The target was a DUF982 domain-containing protein from Ensifer: MIYTELIWSTPLHINLPNGKEHTVSSVNEAFALVQDGWPRIDGEQYRQCCLTCRAALNGRAPAAVAREHFIAACLEAGAKLSALSPVPPRVTDGTAFSSQHK

The starting design was an 80-residue minibinder: QHLLTLGIRIPYQVKGRKEAIRIGLSLLKLFKKPDLSNKKYEELFDSIADVLEENENASEEEKKELVRKIFKSYGFKEIN

Here is the predicted structure of the unmutated complex.
Amino acid sequence: MIYTELIWSTPLHINLPNGKEHTVSSVNEAFALVQDGWPRIDGEQYRQCCLTCRAALNGRAPAAVAREHFIAACLEAGAKLSALSPVPPRVTDGTAFSSQHK
Amino acid sequence: QHLLTLGIRIPYQVKGRKEAIRIGLSLLKLFKKPDLSNKKYEELFDSIADVLEENENASEEEKKELVRKIFKSYGFKEIN
């Protein structure tokens, strides 16, 4: 379990309030960001992110759960977030990027 | 021009994502987790966020029920 790669299938692109941009593809990268100079360290989501990233690195939580906690910490800190995802081929839906079925 | 079809950035809708994290992560511990890939877990939370964005005015209990249905559709089973 702890030998499983902690790489997310869908990387995140974040724009922190200090203007810095990051593409974050793994729990390791997310943990490094929250452990060094994170913009808001007094928030509940920051605390949960640190705990959950550590748990995932120790094989005690799925990497995708740590991803959601990291997203929460980003939103709490005021970051802008985008997912880098392939989308299904365009069907009859005119606007959706989600996995919306025809 | 150079082709730039390597992927699409999907901006997160803040309200639905915050609700998905709050409700989804709190309810997740009430289920036996199936063996899902990271991709399926990511799709799960994207689906929850979309549904909660579309239902932002629903009651707390209605939102929880919507989330439970999504968990069950991904193979999660409630703990007795």
């Amino acid at each position: 379990m702890i030998y499983t790669e902690l790489i997310w299938s869908t990387p995140l692109h974040i724009n922190l309030p200090n203007g810095k941009e990051h593409t974050v593809s793994s729990v390791n990268e997310a943990f490094a960001l929250v452990q060094d100079g994170w913009p808001r360290i007094d928030g509940e989501q920051y605390r949960q992110c640190c705990l959950t990233c550590r748990a995932a690195l120790n094989g005690r939580a799925p990497a995708a759960v740590a991803r959601e906690h990291f997203i929460a910490a980003c939103l709490e800190a005021g970051a802008k977030l985008s997912a880098l995802s392939p989308v299904p081929p365009r069907v009859t839906d005119g606007t959706a990027f989600s996995s919306q079925h025809k | 021009q150079h082709l730039l079809t390597l992927g699409i950035r999907i901006p997160y809708q803040v309200k639905g994502r915050k609700e998905a994290i709050r409700i989804g992560l709190s309810l997740l511990k009430l289920f036996k987790k199936p063996d899902l890939s990271n991709k399926k877990y990511e799709e799960l939370f994207d689906s929850i966020a979309d549904v909660l964005e579309e239902n932002e005015n629903a009651s707390e209990e209605e939102k929880k029920e919507l989330v439970r249905k999504i968990f069950k559709s991904y193979g999660f089973k409630e703990i007795n």

All structures and binding outcomes here were computed by a model, and none was measured.

## Step 1: Y12F/Y41I

Y12F/Y41I made binding more likely, by the model, and became the parent. In a binder loop, Phe12 gave up tyrosine's hydrogen bond to target Arg67 but kept its backbone bond to Leu81. It still lay against target Leu12, Ile71 and Ala83, and added packing with Leu81 and Ser82. On binder helix 3, Ile41 covered target Pro62 and Ala64 as tyrosine had, while binder Asn38 settled against Ala63 and Ala64. This step alone could not apportion the credit.

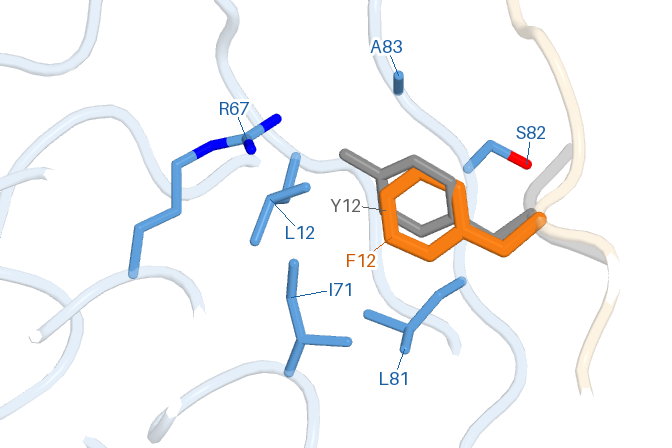
Y12F near target Leu12, Arg67, Ile71 and Leu81, with the old side chain gray, the new one orange and target residues blue. The close-ups each come from a single predicted structure, whose polar contacts are dashed; only those that persist from model to model count as bonds in the text.

## Step 2: G7Y/E42D

With G7Y/E42D, predicted binding became far less likely. The parent's loop residue Gly7 had grazed target Ser85 and Val87, while Glu42 on helix 3 hydrogen-bonded to the backbone of target Ser9 and Thr10. The variant could not be placed reliably. Aspartate may have been too short to reach, or tyrosine too bulky for the loop.

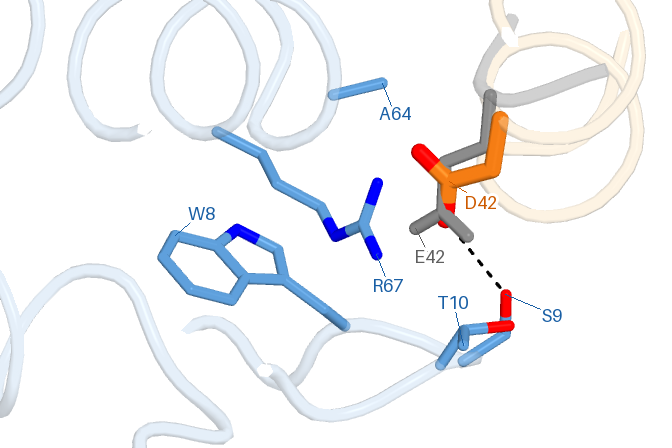
E42D beside target Ser9, Thr10 and Arg67.

## Step 3: G7T/P11H

The model rated G7T/P11H far less likely to bind. Binder Thr7 now rested on target Leu84, and His11 in the binder's strand met Ser82, which proline had only brushed. These contacts did not explain the drop, though replacing glycine and proline changes which shapes a backbone prefers.

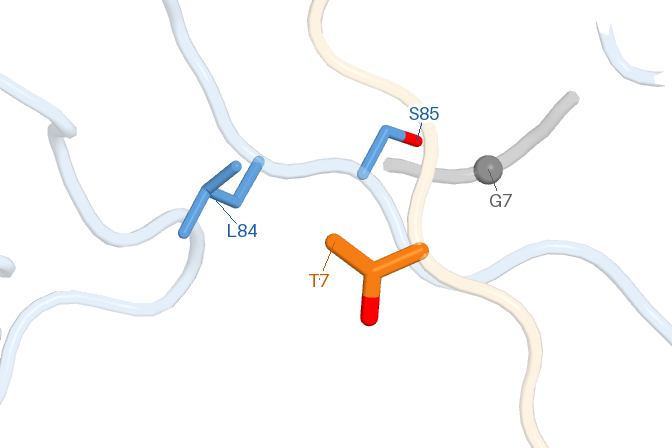
G7T with target Leu84 and Ser85, the old binder overlaid on the new pose.

## Step 4: K33A

K33A raised the modelled likelihood of binding and was carried forward. Lys33, in a binder loop, had leaned on target Pro62. Alanine made no lasting target contact, while binder Ile21 picked up one with target Glu68. The lysine contact was apparently dispensable, perhaps because holding a long, charged chain against proline cost more than it returned.

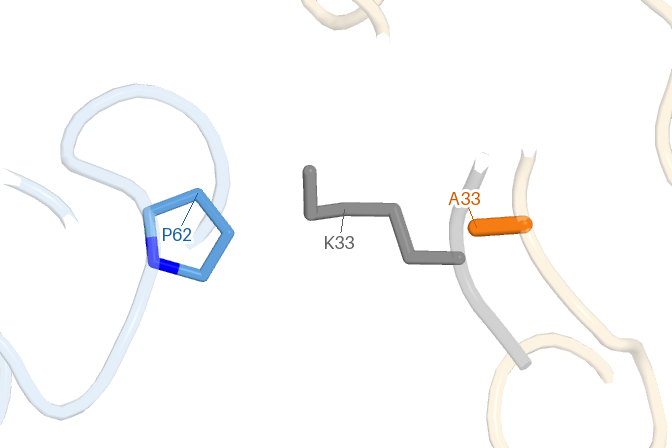
K33A next to target Pro62.

## Step 5: F12Y

The reversal F12Y left the design less likely to bind, by the model, so the parent kept Phe12. The restored hydroxyl hydrogen-bonded to target Arg67, packing with Ser82 disappeared, and binder Arg17 no longer sat near the like-charged Arg67. Although two of those changes looked helpful, phenylalanine was preferred in this background, possibly because the hydrogen bond did not repay taking the hydroxyl out of water.

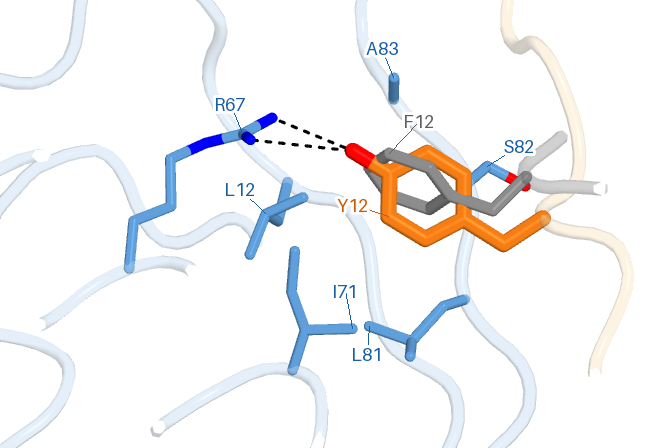
F12Y among target Arg67, Ile71, Leu81 and Ser82.

## Step 6: F12Y/I21A

F12Y/I21A came out far more likely to bind in the model and became the parent. Binder Tyr12 made the same contacts as in step 5. On helix 2, Ile21 had pressed against target Glu68, Ile71 and Ala72, whereas alanine only skimmed Ala72, and binder Leu28 now reached target Val65.

Since F12Y alone had hurt the same parent, the gain pointed to I21A, at least alongside Tyr12. A smaller side chain may have let helix 2 sit better against the target helix.

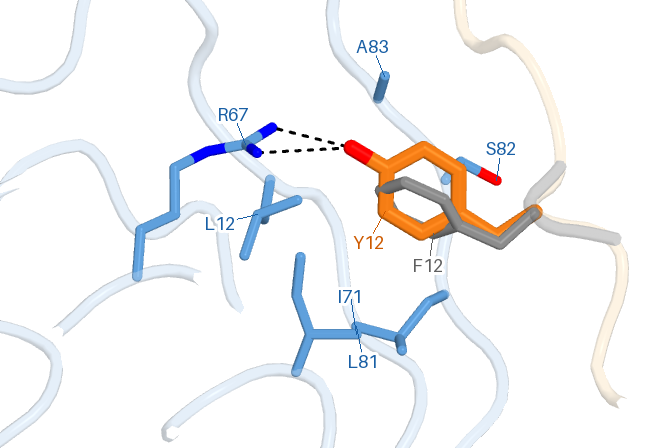
F12Y, here paired with I21A, beside target Leu12, Arg67, Ile71 and Ala83.

## Step 7: G7M/R9Q

G7M/R9Q sharply lowered the predicted chance of binding. In the parent's strand, Arg9 had hydrogen-bonded to target His13 and stretched along Ser82 and Leu84. The variant had no dependable bound arrangement. The shorter glutamine may have failed to span that surface, but methionine in place of binder Gly7 could also have been responsible.

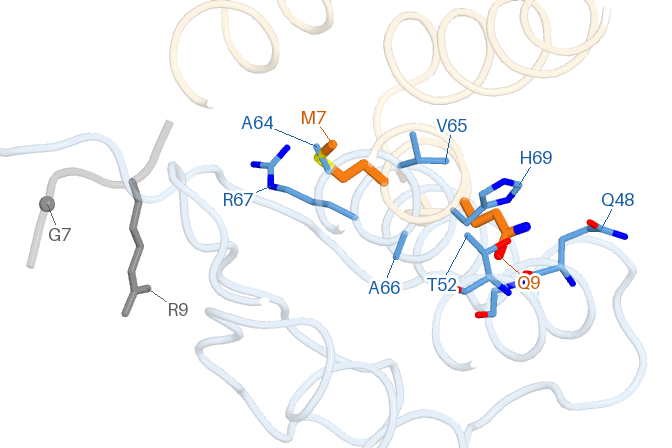
R9Q and G7M overlaid on the parent's pose, with target residues including Gln48, Val65, Arg67 and His69.

## Step 8: N38H/E42L

Binding was computed to be far less likely for N38H/E42L. Both swaps replaced helix 3 side chains that had bonded to target backbone: Asn38 to Ala63 and Ala64, and Glu42 to Ser9 and Thr10. Leucine's side chain cannot form such bonds, and histidine positions its polar atoms differently from asparagine. No convincing complex emerged to test either explanation.

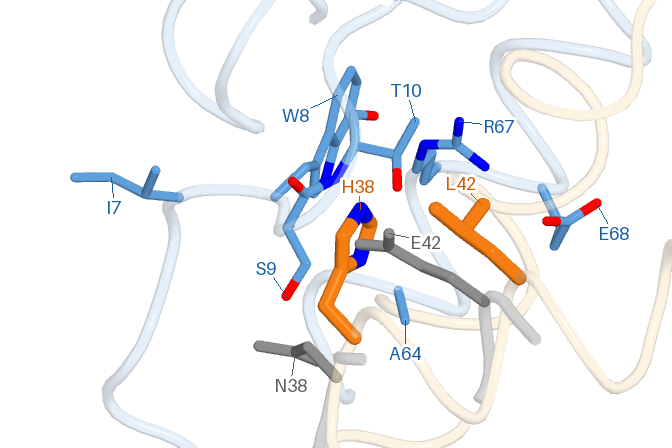
N38H and E42L superposed on the parent's pose, near target Ser9, Thr10, Ala64 and Arg67.

## Step 9: K39H

K39H was about as likely to bind as the parent, by the model, and was not kept. On binder helix 3, histidine touched target Ser9 as lysine had and added a backbone hydrogen bond to it. Binder Glu42 also gained contact with target Trp8. The position tolerated either residue, and the extra contacts brought no clear benefit.

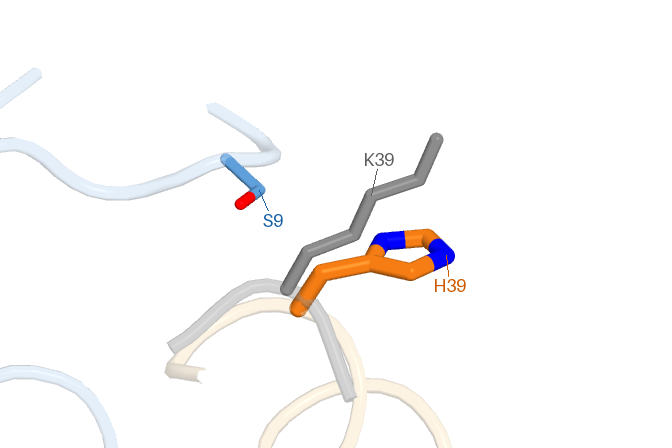
K39H alongside target Ser9.

## Step 10: G7W/L25K

For G7W/L25K, the modelled chance of binding fell steeply. Leu25 on binder helix 2 had nestled against target Glu68 and His69. Lysine might seem a natural partner for that glutamate, but the model found no trustworthy placement. Losing leucine's nonpolar fit and crowding the binder loop with tryptophan were both plausible causes.

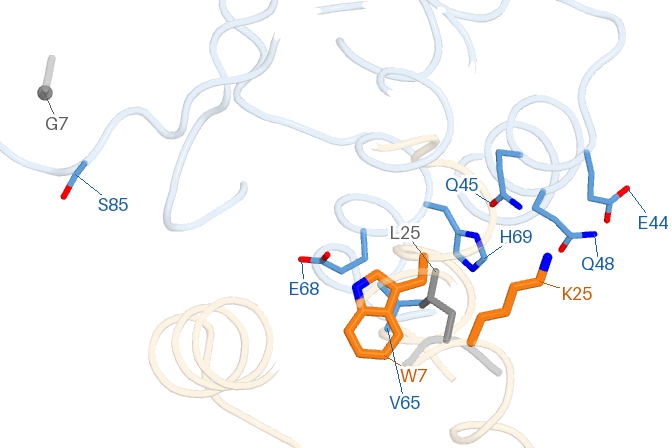
L25K and G7W laid over the parent's pose, with target Val65, Glu68, His69 and Ser85.

## Step 11: N38D

N38D made the design less likely to bind in the prediction. Binder Asp38 kept a bond to the backbone of target Ala64 but lost the one to Ala63, perhaps because aspartate lacks asparagine's hydrogen-bond donor. Binder Ile8 also parted from target Pro88, and binder Arg17 from Ile71. A new salt bridge between binder Glu42 and target Arg67 did not compensate.

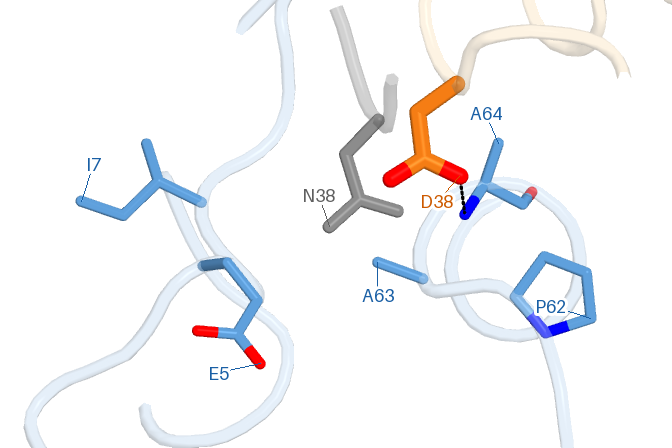
N38D near target Pro62, Ala63 and Ala64.

## Step 12: G7A

G7A left the predicted likelihood of binding essentially unchanged, and the parent stayed. Like glycine, binder Ala7 only brushed target Ser85, Pro86 and Val87. Binder Arg9 gained a salt bridge to target Glu21, while binder Ile8 lost Pro88. Glycine was therefore not essential here, as the loop had room for at least a methyl group.

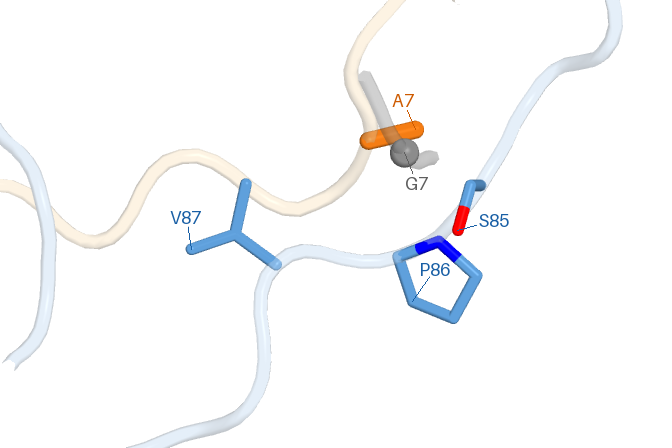
G7A by target Ser85, Pro86 and Val87.

## Step 13: L25Q/I41Y

By the model, L25Q/I41Y was far less likely to bind. Binder Gln25 traded leucine's packing on target Glu68 and His69 for a hydrogen bond to His69, while Tyr41 still covered Pro62 and Ala64. Elsewhere, binder Ile10, Leu28 and Asn38 lost their respective contacts with target Ser85, Val65 and Ala63. The lost leucine packing was a reasonable suspect, though the swaps were not separated.

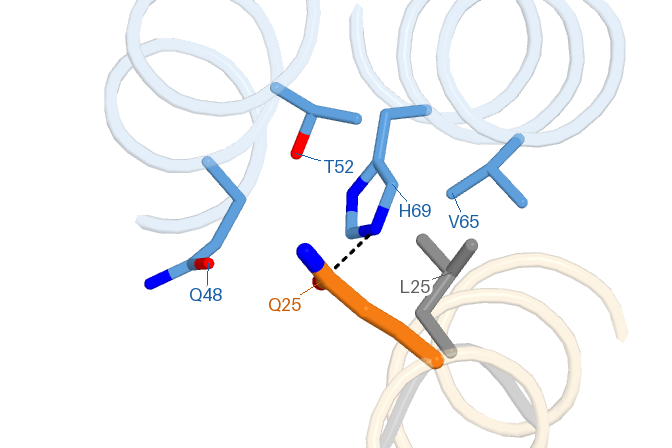
L25Q with target Val65 and His69, the old binder superposed on the new pose.

## Step 14: P11A/A21L

P11A/A21L greatly reduced the computed chance of binding. Both binder positions had made only glancing contact, Pro11 with target Leu81 and Ser82, and Ala21 with Ala72. The variant's placement was uncertain. Renewed crowding at position 21 would fit step 6, but removing proline could also have loosened the strand.

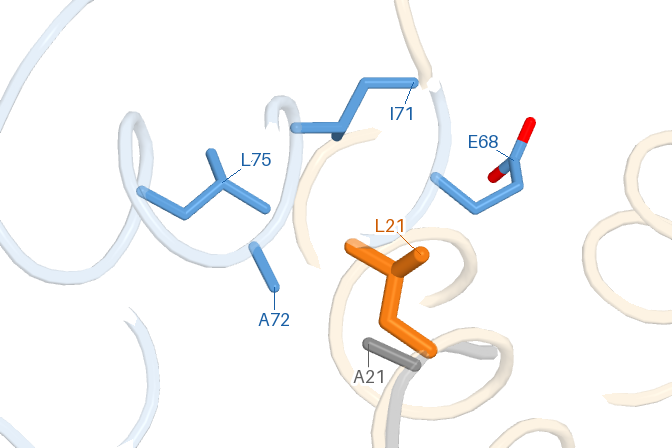
A21L facing target Glu68, Ile71, Ala72 and Leu75.

## Step 15: L25M

The swap L25M made binding far less likely, according to the model. Binder Met25 still lay on target Glu68 and His69, but binder Leu28 lost target Val65 and binder Ile8 lost Pro88. Being hydrophobic was evidently not enough. Leucine's branched shape may have seated helix 2 in a way that the longer, more flexible methionine could not.

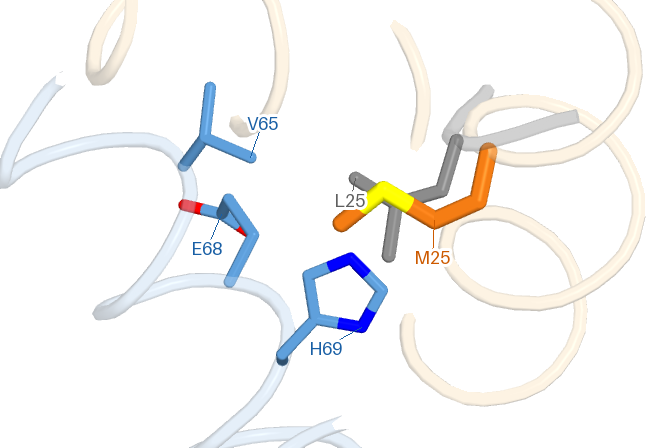
L25M against target Val65, Glu68 and His69.

## Step 16: G7Y/R9W

G7Y/R9W was predicted to be much less likely to bind. The swaps put neighboring aromatic rings where binder Gly7 had skirted target Ser85 to Val87 and Arg9 had bonded to His13. With no credible complex to inspect, disruption of the adjacent strand pairing remained a guess.

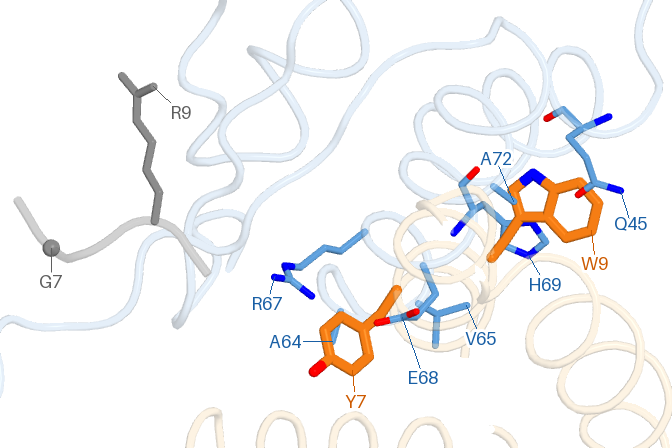
G7Y and R9W placed on the parent's pose, with target residues including Val65, Arg67, Glu68 and His69.

## Step 17: P11V/N38T

After P11V/N38T, the model gave binding a far lower chance. It also settled on no reliable arrangement. Threonine, shorter and branched near the backbone, may have missed the bonds that binder Asn38 made to target Ala63 and Ala64. Valine's effect in the binder strand could not be told apart from this.

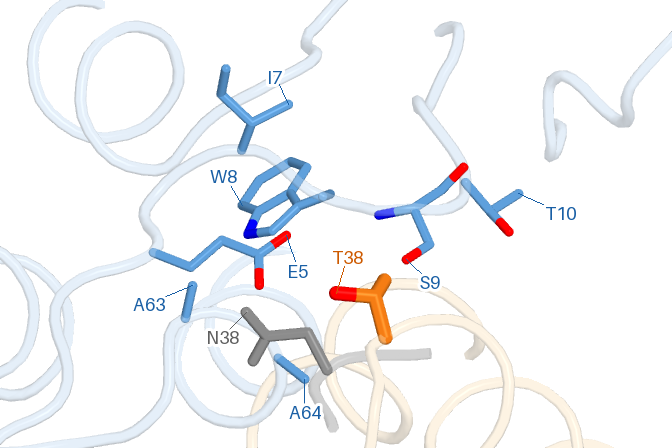
N38T overlaid on the parent's pose, near target Ile7, Ala63 and Ala64.

## Step 18: R9H/F45Y

R9H/F45Y was far less likely to bind, by the model. Binder His9 still touched target His13, Ser82 and Leu84 but lacked arginine's hydrogen bond to His13. On helix 3, Tyr45 stayed against target Glu68, as phenylalanine had. New packing of binder Leu4 on target Pro86 and binder Ala21 on Ala72 did not rescue it. Either the missing bond or a poorly accommodated hydroxyl could have contributed.

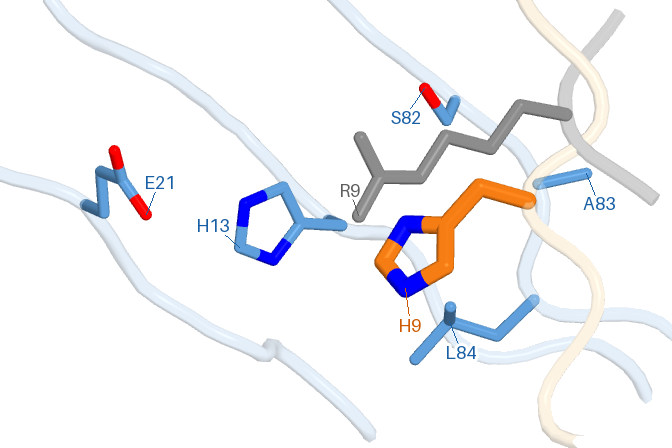
R9H among target His13, Glu21, Ser82 and Leu84.

## What this target wants

The best design came from step 6 and carried I21A/K33A/Y41I, with position 12 back at tyrosine. The model placed it confidently and rated it far more likely to bind than the start.

Its sequence was: QHLLTLGIRIPYQVKGRKEAARIGLSLLKLFKAPDLSNKKIEELFDSIADVLEENENASEEEKKELVRKIFKSYGFKEIN

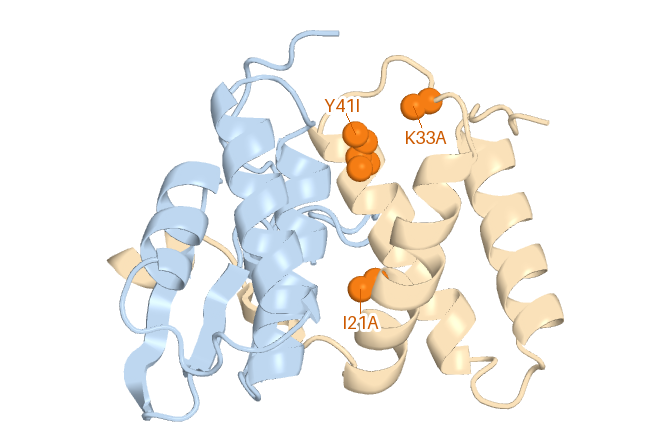
The whole final complex, with the target pale blue, the binder pale orange and side chains that differ from the start as orange spheres.

The predictions favored a binder whose Ile8, Ile10 and Tyr12 paired backbone to backbone with target Ser85, Ala83 and Leu81, with Arg9 reaching target His13. An aromatic ring at binder position 12 covered the nonpolar patch around target Leu12 and Ile71. Phenylalanine beat tyrosine in the only direct comparison, but was never tried with Ala21.

Against the target helix, they favored a small residue at binder position 21 and leucine at 25, with Leu28 on target Val65 and Arg17 forming a salt bridge to Glu68. On binder helix 3, the preferred design used Asn38 and Glu42 to bond to target backbone, beside nonpolar Ile41 and Phe45. Alanine beat lysine at binder position 33, while Ala7 and His39 were tolerated.

The clearest things to avoid, by the model, were methionine at binder position 25, aspartate at 38 and bulk at 21. Residues larger than alanine at 7, and replacements for Arg9, Pro11, Glu42 or Phe45, also fared badly, but only in paired swaps, so their individual costs remained uncertain.